# Recognition of the Armatimonas MutT pyrophosphatase by a minibinder

The target is the 8-oxo-dGTP pyrophosphatase MutT (NUDIX family) from Armatimonas.

Target sequence: MPTFPTRPPNSVQVVLWDGDGRVLLQKREDFRLWSLPGGGIESGETPEDAAVREVREETGLAITVERCVGFYWRPDLPGGGALIQVYLGRVVGKVGESGWESVAVDWFPLDKLPRSVPGWTRTVLTDAVVGGAPVRRIQRLPLWKAWLVRLLYALRSLRNRLMRRG

Starting minibinder: NPLVEEIKAVKNTDPEKAAALLAKLYSQLVDEGKSMIDMLDALSEIFPENDPSLPKIYFIVERLANQ

This is the structural model for those sequences.
């Protein structure tokens, strides 16, 4: 079994509640999953600063970070895996236009999440609801599903290459 | 989906053709606005658990992606 990495996280995500049991999700252009707003941590940036910046860039919302929900290791993703630090945030205002035209953003009831919200995101949302000390989770895929994910990423790479040449 | 059936028919005898058809299927699903979950469902139908053709075809697709 893989062990939890000792390196710092390379990305962040943010759970945002509306106070009525709804969470803010973003539909990624990449594989069209509804996921938590977030992204890569830039050089010289704290994870909290990255969380605030990514939410502003993707949604136009200004937030404060309330607490860390946890650290989520997804070793089966390309590029040596993703180590994600997740925060609970609070919306404090709007600083730009919401929903850049290339990004869909919306609020969803926790009991009516879209089918295209992956299981590992659903686990994060449960942790955020439960609260308490930050969790540390390894979110592995069964070996056969990891092969399917590898194939899917290879197909995306092939399509991207063919479109650049073509 | 006819591409799924076509890939299933050739995956063991012509893995190069299966790789080309998978590229077609992937592009079709992207154009239809399908999610990763939908795409994985289609791939699961083509490649049942422990299907030995899956790693072989993966390496063909990876090779083509890196040419």
């Amino acid at each position: 079994m893989p062990t939890f990495p000792t390196r710092p996280p390379n990305s962040v995500q943010v759970v945002l509640w509306d106070g009525d049991g709804r969470v803010l999700l973003q539909k990624r252009e990449d594989f069209r999953l509804w996921s938590l707003p977030g992204g890569g941590i830039e050089s010289g940036e704290t994870p909290e600063d990255a969380a605030v910046r990514e939410v502003r860039e993707e949604t136009g919302l200004a937030i404060t970070v309330e607490r860390c929900v946890g650290f989520y290791w997804r070793p089966d993703l390309p590029g040596g895996g993703a180590l994600i630090q997740v925060y609970l945030g609070r919306v404090v205002g709007k600083v730009g236009e919401s929903g850049w035209e290339s990004v869909a953003v919306d609020w969803f009831p926790l009991d009516k999440l879209p089918r295209s919200v992956p299981g590992w995101t659903r686990t994060v949302l449960t942790d955020a609801v439960v609260g308490g000390a930050p969790v540390r989770r390894i979110q592995r895929l069964p070996l056969w599903k990891a092969w399917l994910v590898r194939l899917l990423y290879a197909l995306r790479s092939l399509r991207n290459r063919l479109m650049r040449r073509g | 989906n006819p591409l799924v059936e076509e890939i299933k028919a050739v995956k063991n005898t012509d893995p190069e053709k299966a790789a080309a058809l998978l590229a077609k299927l992937y592009s079709q699903l992207v154009d239809e606005g399908k999610s990763m979950i939908d795409m994985l469902d289609a791939l699961s139908e083509i490649f049942p658990e422990n299907d030995p053709s899956l790693p072989k075809i993966y390496f063909i697709v990876e090779r083509l992606a890196n040419q």

All structures and outcomes here are computed by a predictive model, not measured, and real binding may differ.

## The binder's C-terminus and the helical face

The first variant, Gln67His, ranks level with the starting design, which serves as the reference. The binder's terminal Gln67 makes backbone hydrogen bonds to the target's Arg161 and Arg165, whereas histidine only grazes Arg161. These bonds at the chain end appear dispensable.

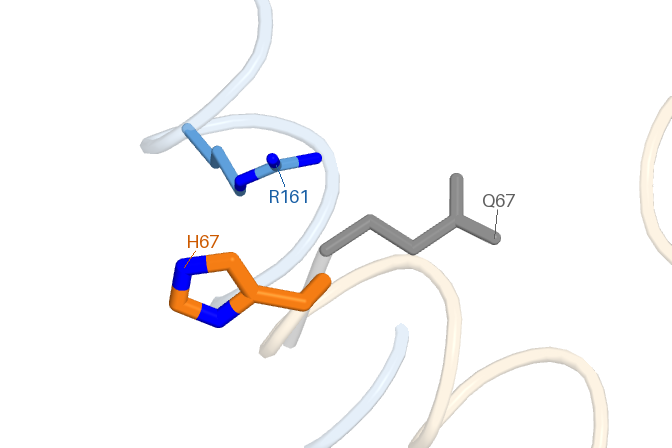
Gln67His beside the target's Arg161, with the old side chain gray, the new one orange and target residues blue. Throughout, dashed lines are the polar contacts of just the one model drawn; only those that persist from model to model count as bonds in the text.

Asn50Ala also leaves the ranking unchanged. Both side chains merely brush the target's Trp144 from a binder loop, so removing the amide sacrifices little.

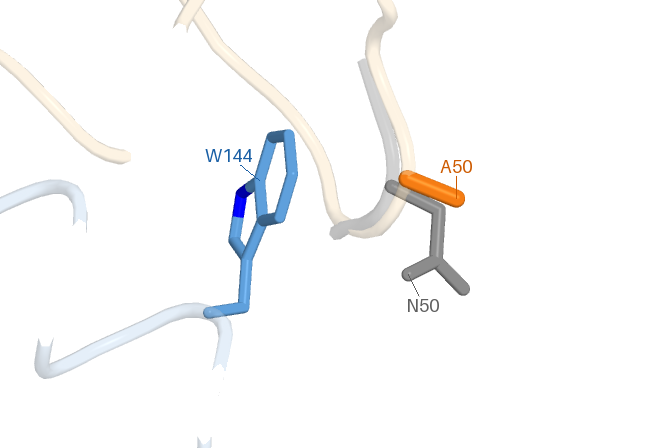
Asn50Ala near the target's Trp144.

Together, Ala23Asp, Leu54Met and Gln67Met make no appreciable difference. In helix 2, Asp23 meets the target's Leu158 and forms a salt bridge with its Arg159. In helix 4, Met54 keeps leucine's contacts with the target's Trp147, Leu148 and Leu151, while Met67 retains only the bond to Arg161. The binder's Tyr26 and Pro55 lose touch with the target's Phe31 and Trp147, respectively, so gains and losses may cancel.

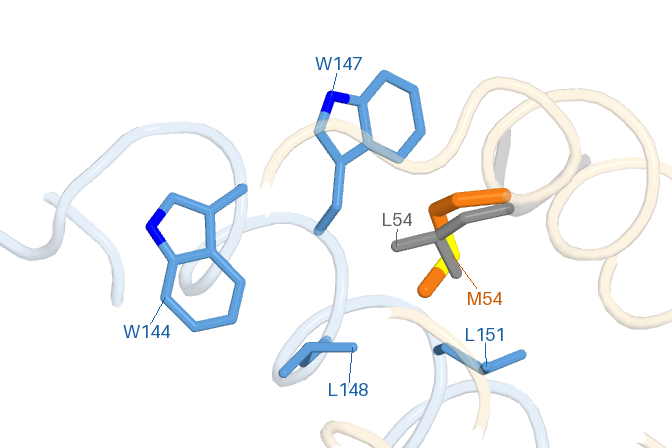
Leu54Met among the target's Trp144, Trp147, Leu148 and Leu151.

With Leu40Ile, the design ranks much as before. This helix 3 position still rests against the target's Leu148, Val149 and Leu152, and now reaches Lys145. The greasy patch seems to accept either isomer.

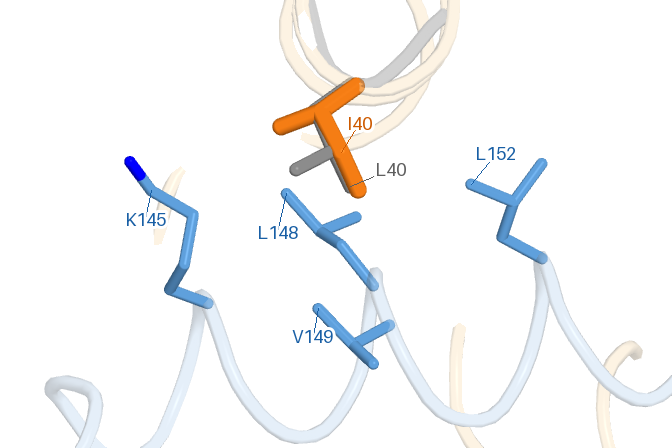
Leu40Ile with the target's Lys145, Leu148, Val149 and Leu152.

Ala65Leu ranks neither better nor worse. At the end of helix 4, leucine keeps alanine's contact with the target's Ser157 but exchanges the one with Leu158 for a backbone hydrogen bond to Arg161, while the binder's Gln67 lets go of Arg165. The contacts are reshuffled, and the starting design remains the reference.

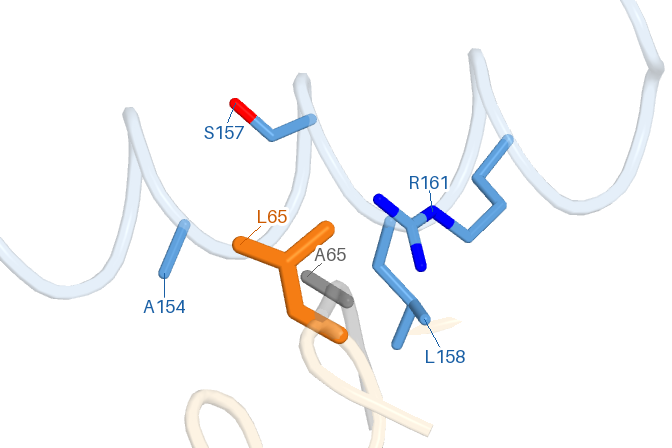
Ala65Leu beside the target's Ser157, Leu158 and Arg161.

## Along the target helix from Trp144 to Arg161

A variant combining Ala23Leu, Glu49Pro and Pro55Glu ranks better and becomes the reference. Where Ala23 hardly reaches the target's Leu155 and Leu158, Leu23 lies against Leu158 and Arg159. Positions 49 and 55 keep their respective partners, the target's Trp144 and Trp147, and Gln67 loses its bond to Arg165. Leucine may bury more nonpolar surface, and moving proline from a helix to a loop may suit the binder's fold, but their contributions cannot be separated.

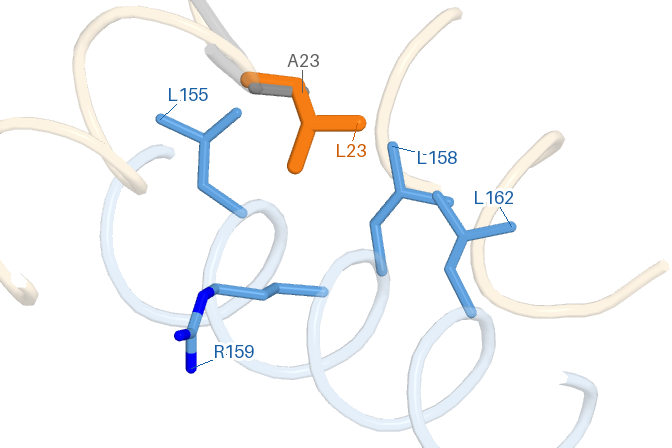
Ala23Leu with the target's Leu155, Leu158, Arg159 and Leu162.

Ser44Ala ranks alongside this new reference. Alanine in helix 3 touches the target's Trp144 just as serine does, suggesting that the hydroxyl is unnecessary. Elsewhere, the binder's Glu55 gains a hydrogen bond to Trp147 and its Leu54 parts from Leu151.

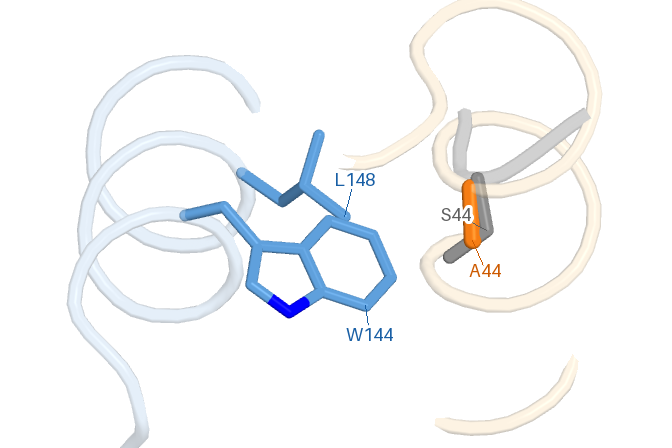
Ser44Ala near the target's Trp144 and Leu148.

The ranking also holds steady under Leu40Ile, Leu43Met and Glu62Ile. Ile40 preserves the existing contacts, Met43 covers the target's Leu151 and Leu152 as leucine does, and Ile62 settles against Ala154, which glutamate scarcely reaches. The binder's Ser27 gains a hydrogen bond to Arg159, but its Met36 leaves Val149 and Leu152, possibly offsetting the gains.

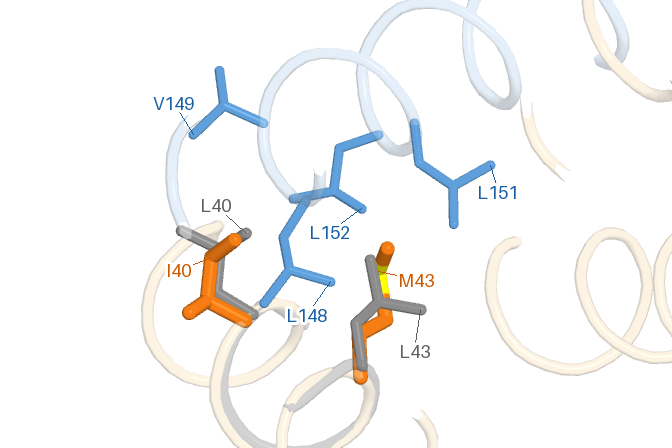
Leu40Ile and Leu43Met against the target's Leu148, Val149, Leu151 and Leu152.

Asn66Leu is likewise neutral, and the reference stands. Either side chain at the tip of helix 4 only skims the target's Arg161. The binder's Gln67 recovers its bond to Arg165, again suggesting that this bond matters little.

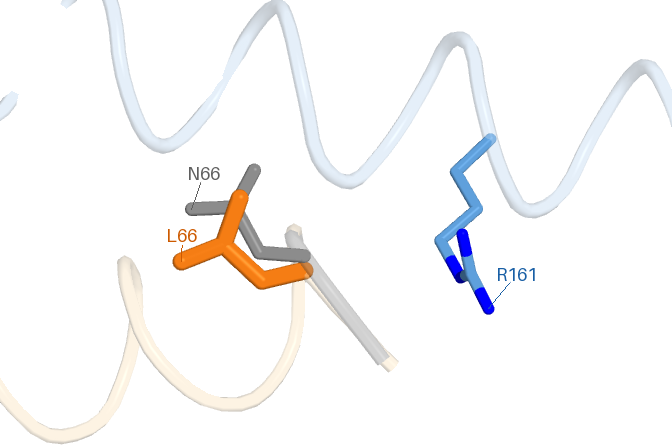
Asn66Leu near the target's Arg161.

## The loop before helix 3 and the flanking leucines

With Ser35Asp, the design ranks better, and the substitution is carried forward. In the loop leading into helix 3, serine contacts only the target's Arg32. Aspartate keeps that contact, adds Ser116 and forms a salt bridge with Arg115. A negative charge between two arginines is the likely advantage.

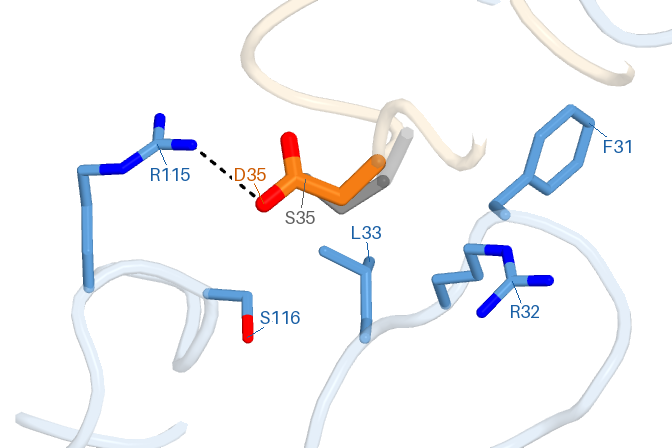
Ser35Asp among the target's Arg32, Arg115 and Ser116.

Leu22Ser does not shift the ranking. Serine in helix 2 still touches the target's Leu155. The binder's Tyr26 and Val61 also cover that leucine in the starting design, which may explain why a smaller side chain suffices.

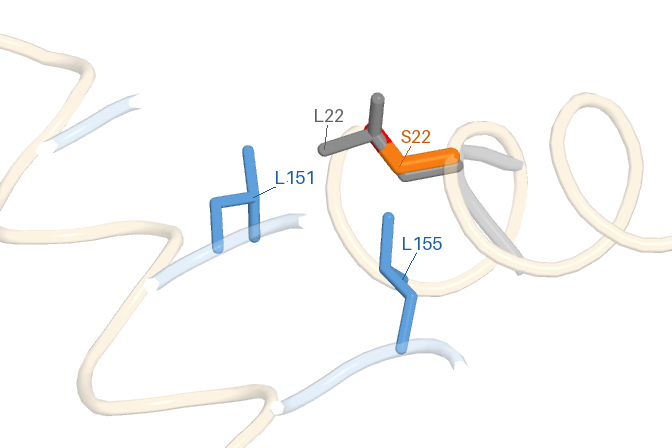
Leu22Ser beside the target's Leu151 and Leu155.

Leu64Ile ranks on a par with the reference. Both isomers lean on the target's Leu158 from helix 4, and a new backbone hydrogen bond between the binder's Ala65 and the target's Arg161 brings no evident benefit.

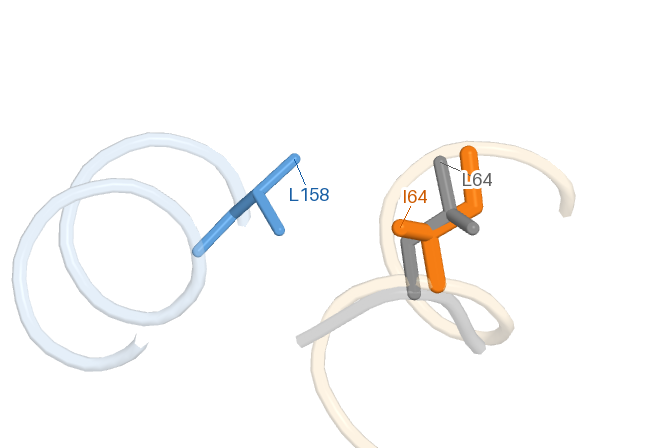
Leu64Ile against the target's Leu158.

Asp35Thr, Pro49Glu and Glu55Pro together rank far worse and are discarded. Threonine keeps the contact with the target's Ser116 but loses Arg32 and the salt bridge to Arg115. Positions 49 and 55 return to their starting residues with their tryptophan contacts intact. The lost charge plausibly contributes, though the reversions may also cost something that contacts do not reveal.

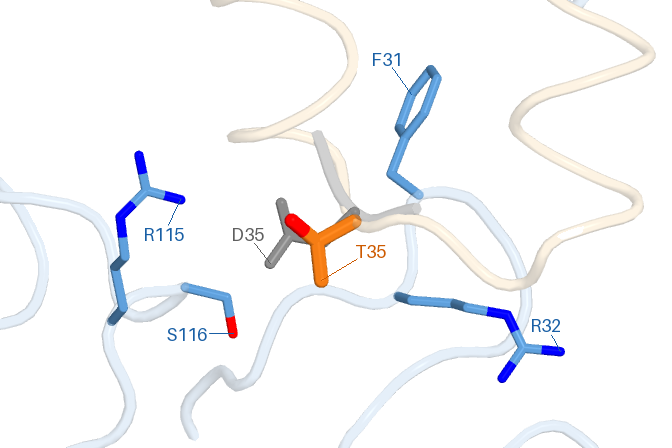
Asp35Thr near the target's Arg32, Arg115 and Ser116.

## Helix 3 and the target's loops

The combination of Ser27Asn, Ile37Phe and Ser44Ala ranks better and takes over as the reference. In helix 2, Asn27 maintains serine's hydrogen bond to the target's Arg159. In helix 3, Ile37 by now touches only the target's Ser116, whereas Phe37 spans Leu33, Ser116, Val117 and Pro118. Ala44 rests on Trp144, while the serine it replaces only grazes Leu148.

Nearby, the binder's Asp35 now hydrogen-bonds to Ser116 and its Phe47 makes a backbone hydrogen bond to Trp144, although its Asp31 loses a salt bridge to Arg159. The ring's broad nonpolar contact is an attractive explanation, especially as Ser44Ala alone is neutral in an earlier reference, but this variant does not isolate it.

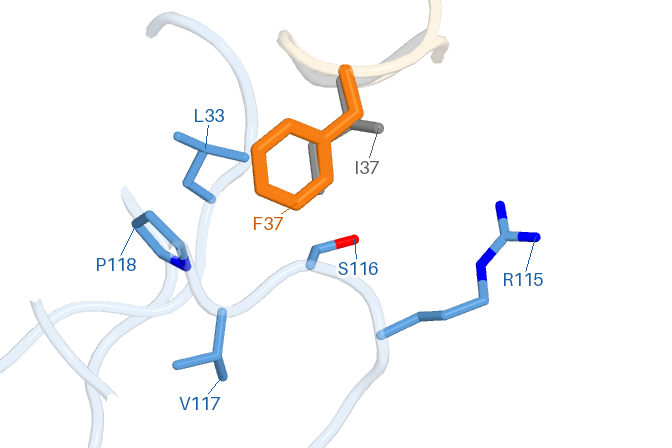
Ile37Phe with the target's Leu33, Ser116, Val117 and Pro118.

Met39Ile ranks worse and is not kept. Methionine in helix 3 reaches both Phe31 and Leu152 of the target, while the shorter, branched isoleucine reaches only Leu152. The binder's Leu22 also leaves Leu155, and the return of the Asp31 salt bridge does not compensate. Length and flexibility seem to matter here.

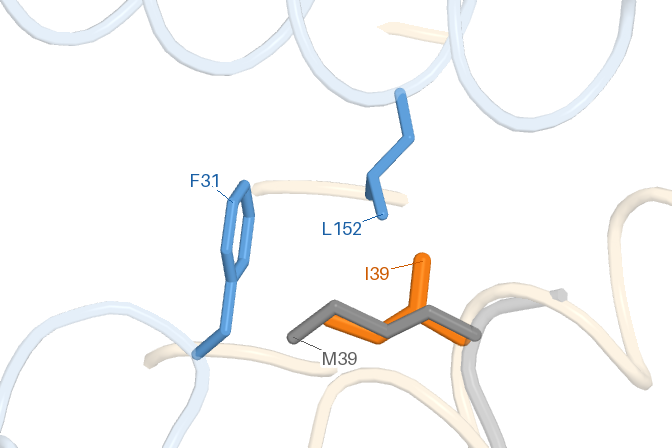
Met39Ile beside the target's Phe31 and Leu152.

Under Phe37Glu, the design ranks far worse. Glutamate gives up the ring's contacts with the target's Leu33, Ser116, Val117 and Pro118 and barely approaches Arg115. The binder's Asp35 loses its hydrogen bond to Ser116, although its Tyr26 regains Phe31. This single substitution suggests that the site needs nonpolar bulk, despite the neighboring arginine.

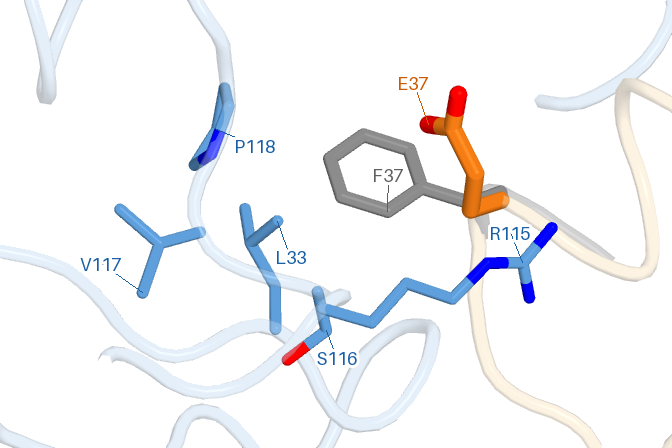
Phe37Glu near the target's Leu33, Arg115, Ser116, Val117 and Pro118.

## What the target asks of a binder

The best design carries Ala23Leu, Ser27Asn, Ser35Asp, Ile37Phe, Ser44Ala, Glu49Pro and Pro55Glu. It ranks far better than the start, and its interface is predicted with confidence.

Final minibinder: NPLVEEIKAVKNTDPEKAAALLLKLYNQLVDEGKDMFDMLDALAEIFPPNDPSLEKIYFIVERLANQ

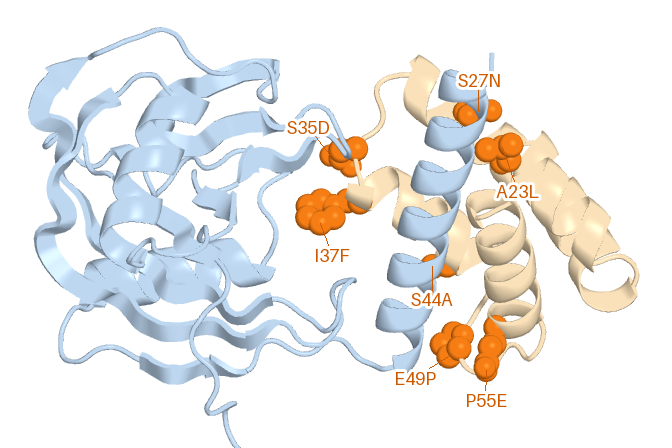
The final complex, with the target pale blue, the binder pale orange and side chains that differ from the start as orange spheres.

The predictions favor a broad nonpolar face along the target's helix from Trp144 to Arg159, supplied by the binder's Leu23, Tyr26, Met36, Leu40, Leu43, Phe47, Leu54, Tyr58 and Val61. Similar hydrophobic side chains are tolerated at binder positions 40, 43, 54 and 64, and substitutions at the C-terminus change little.

The predictions are more selective where the binder meets the target's loops. They favor an aromatic ring at binder position 37 over the target's Leu33, Val117 and Pro118, and a long, flexible methionine at 39 reaching the target's Phe31. At 35 they favor aspartate beside the target's Arg32 and Ser116, although its salt bridge to Arg115 is not seen in the final model. They argue against glutamate at 37, isoleucine at 39, and giving up Asp35, Pro49 and Glu55 together.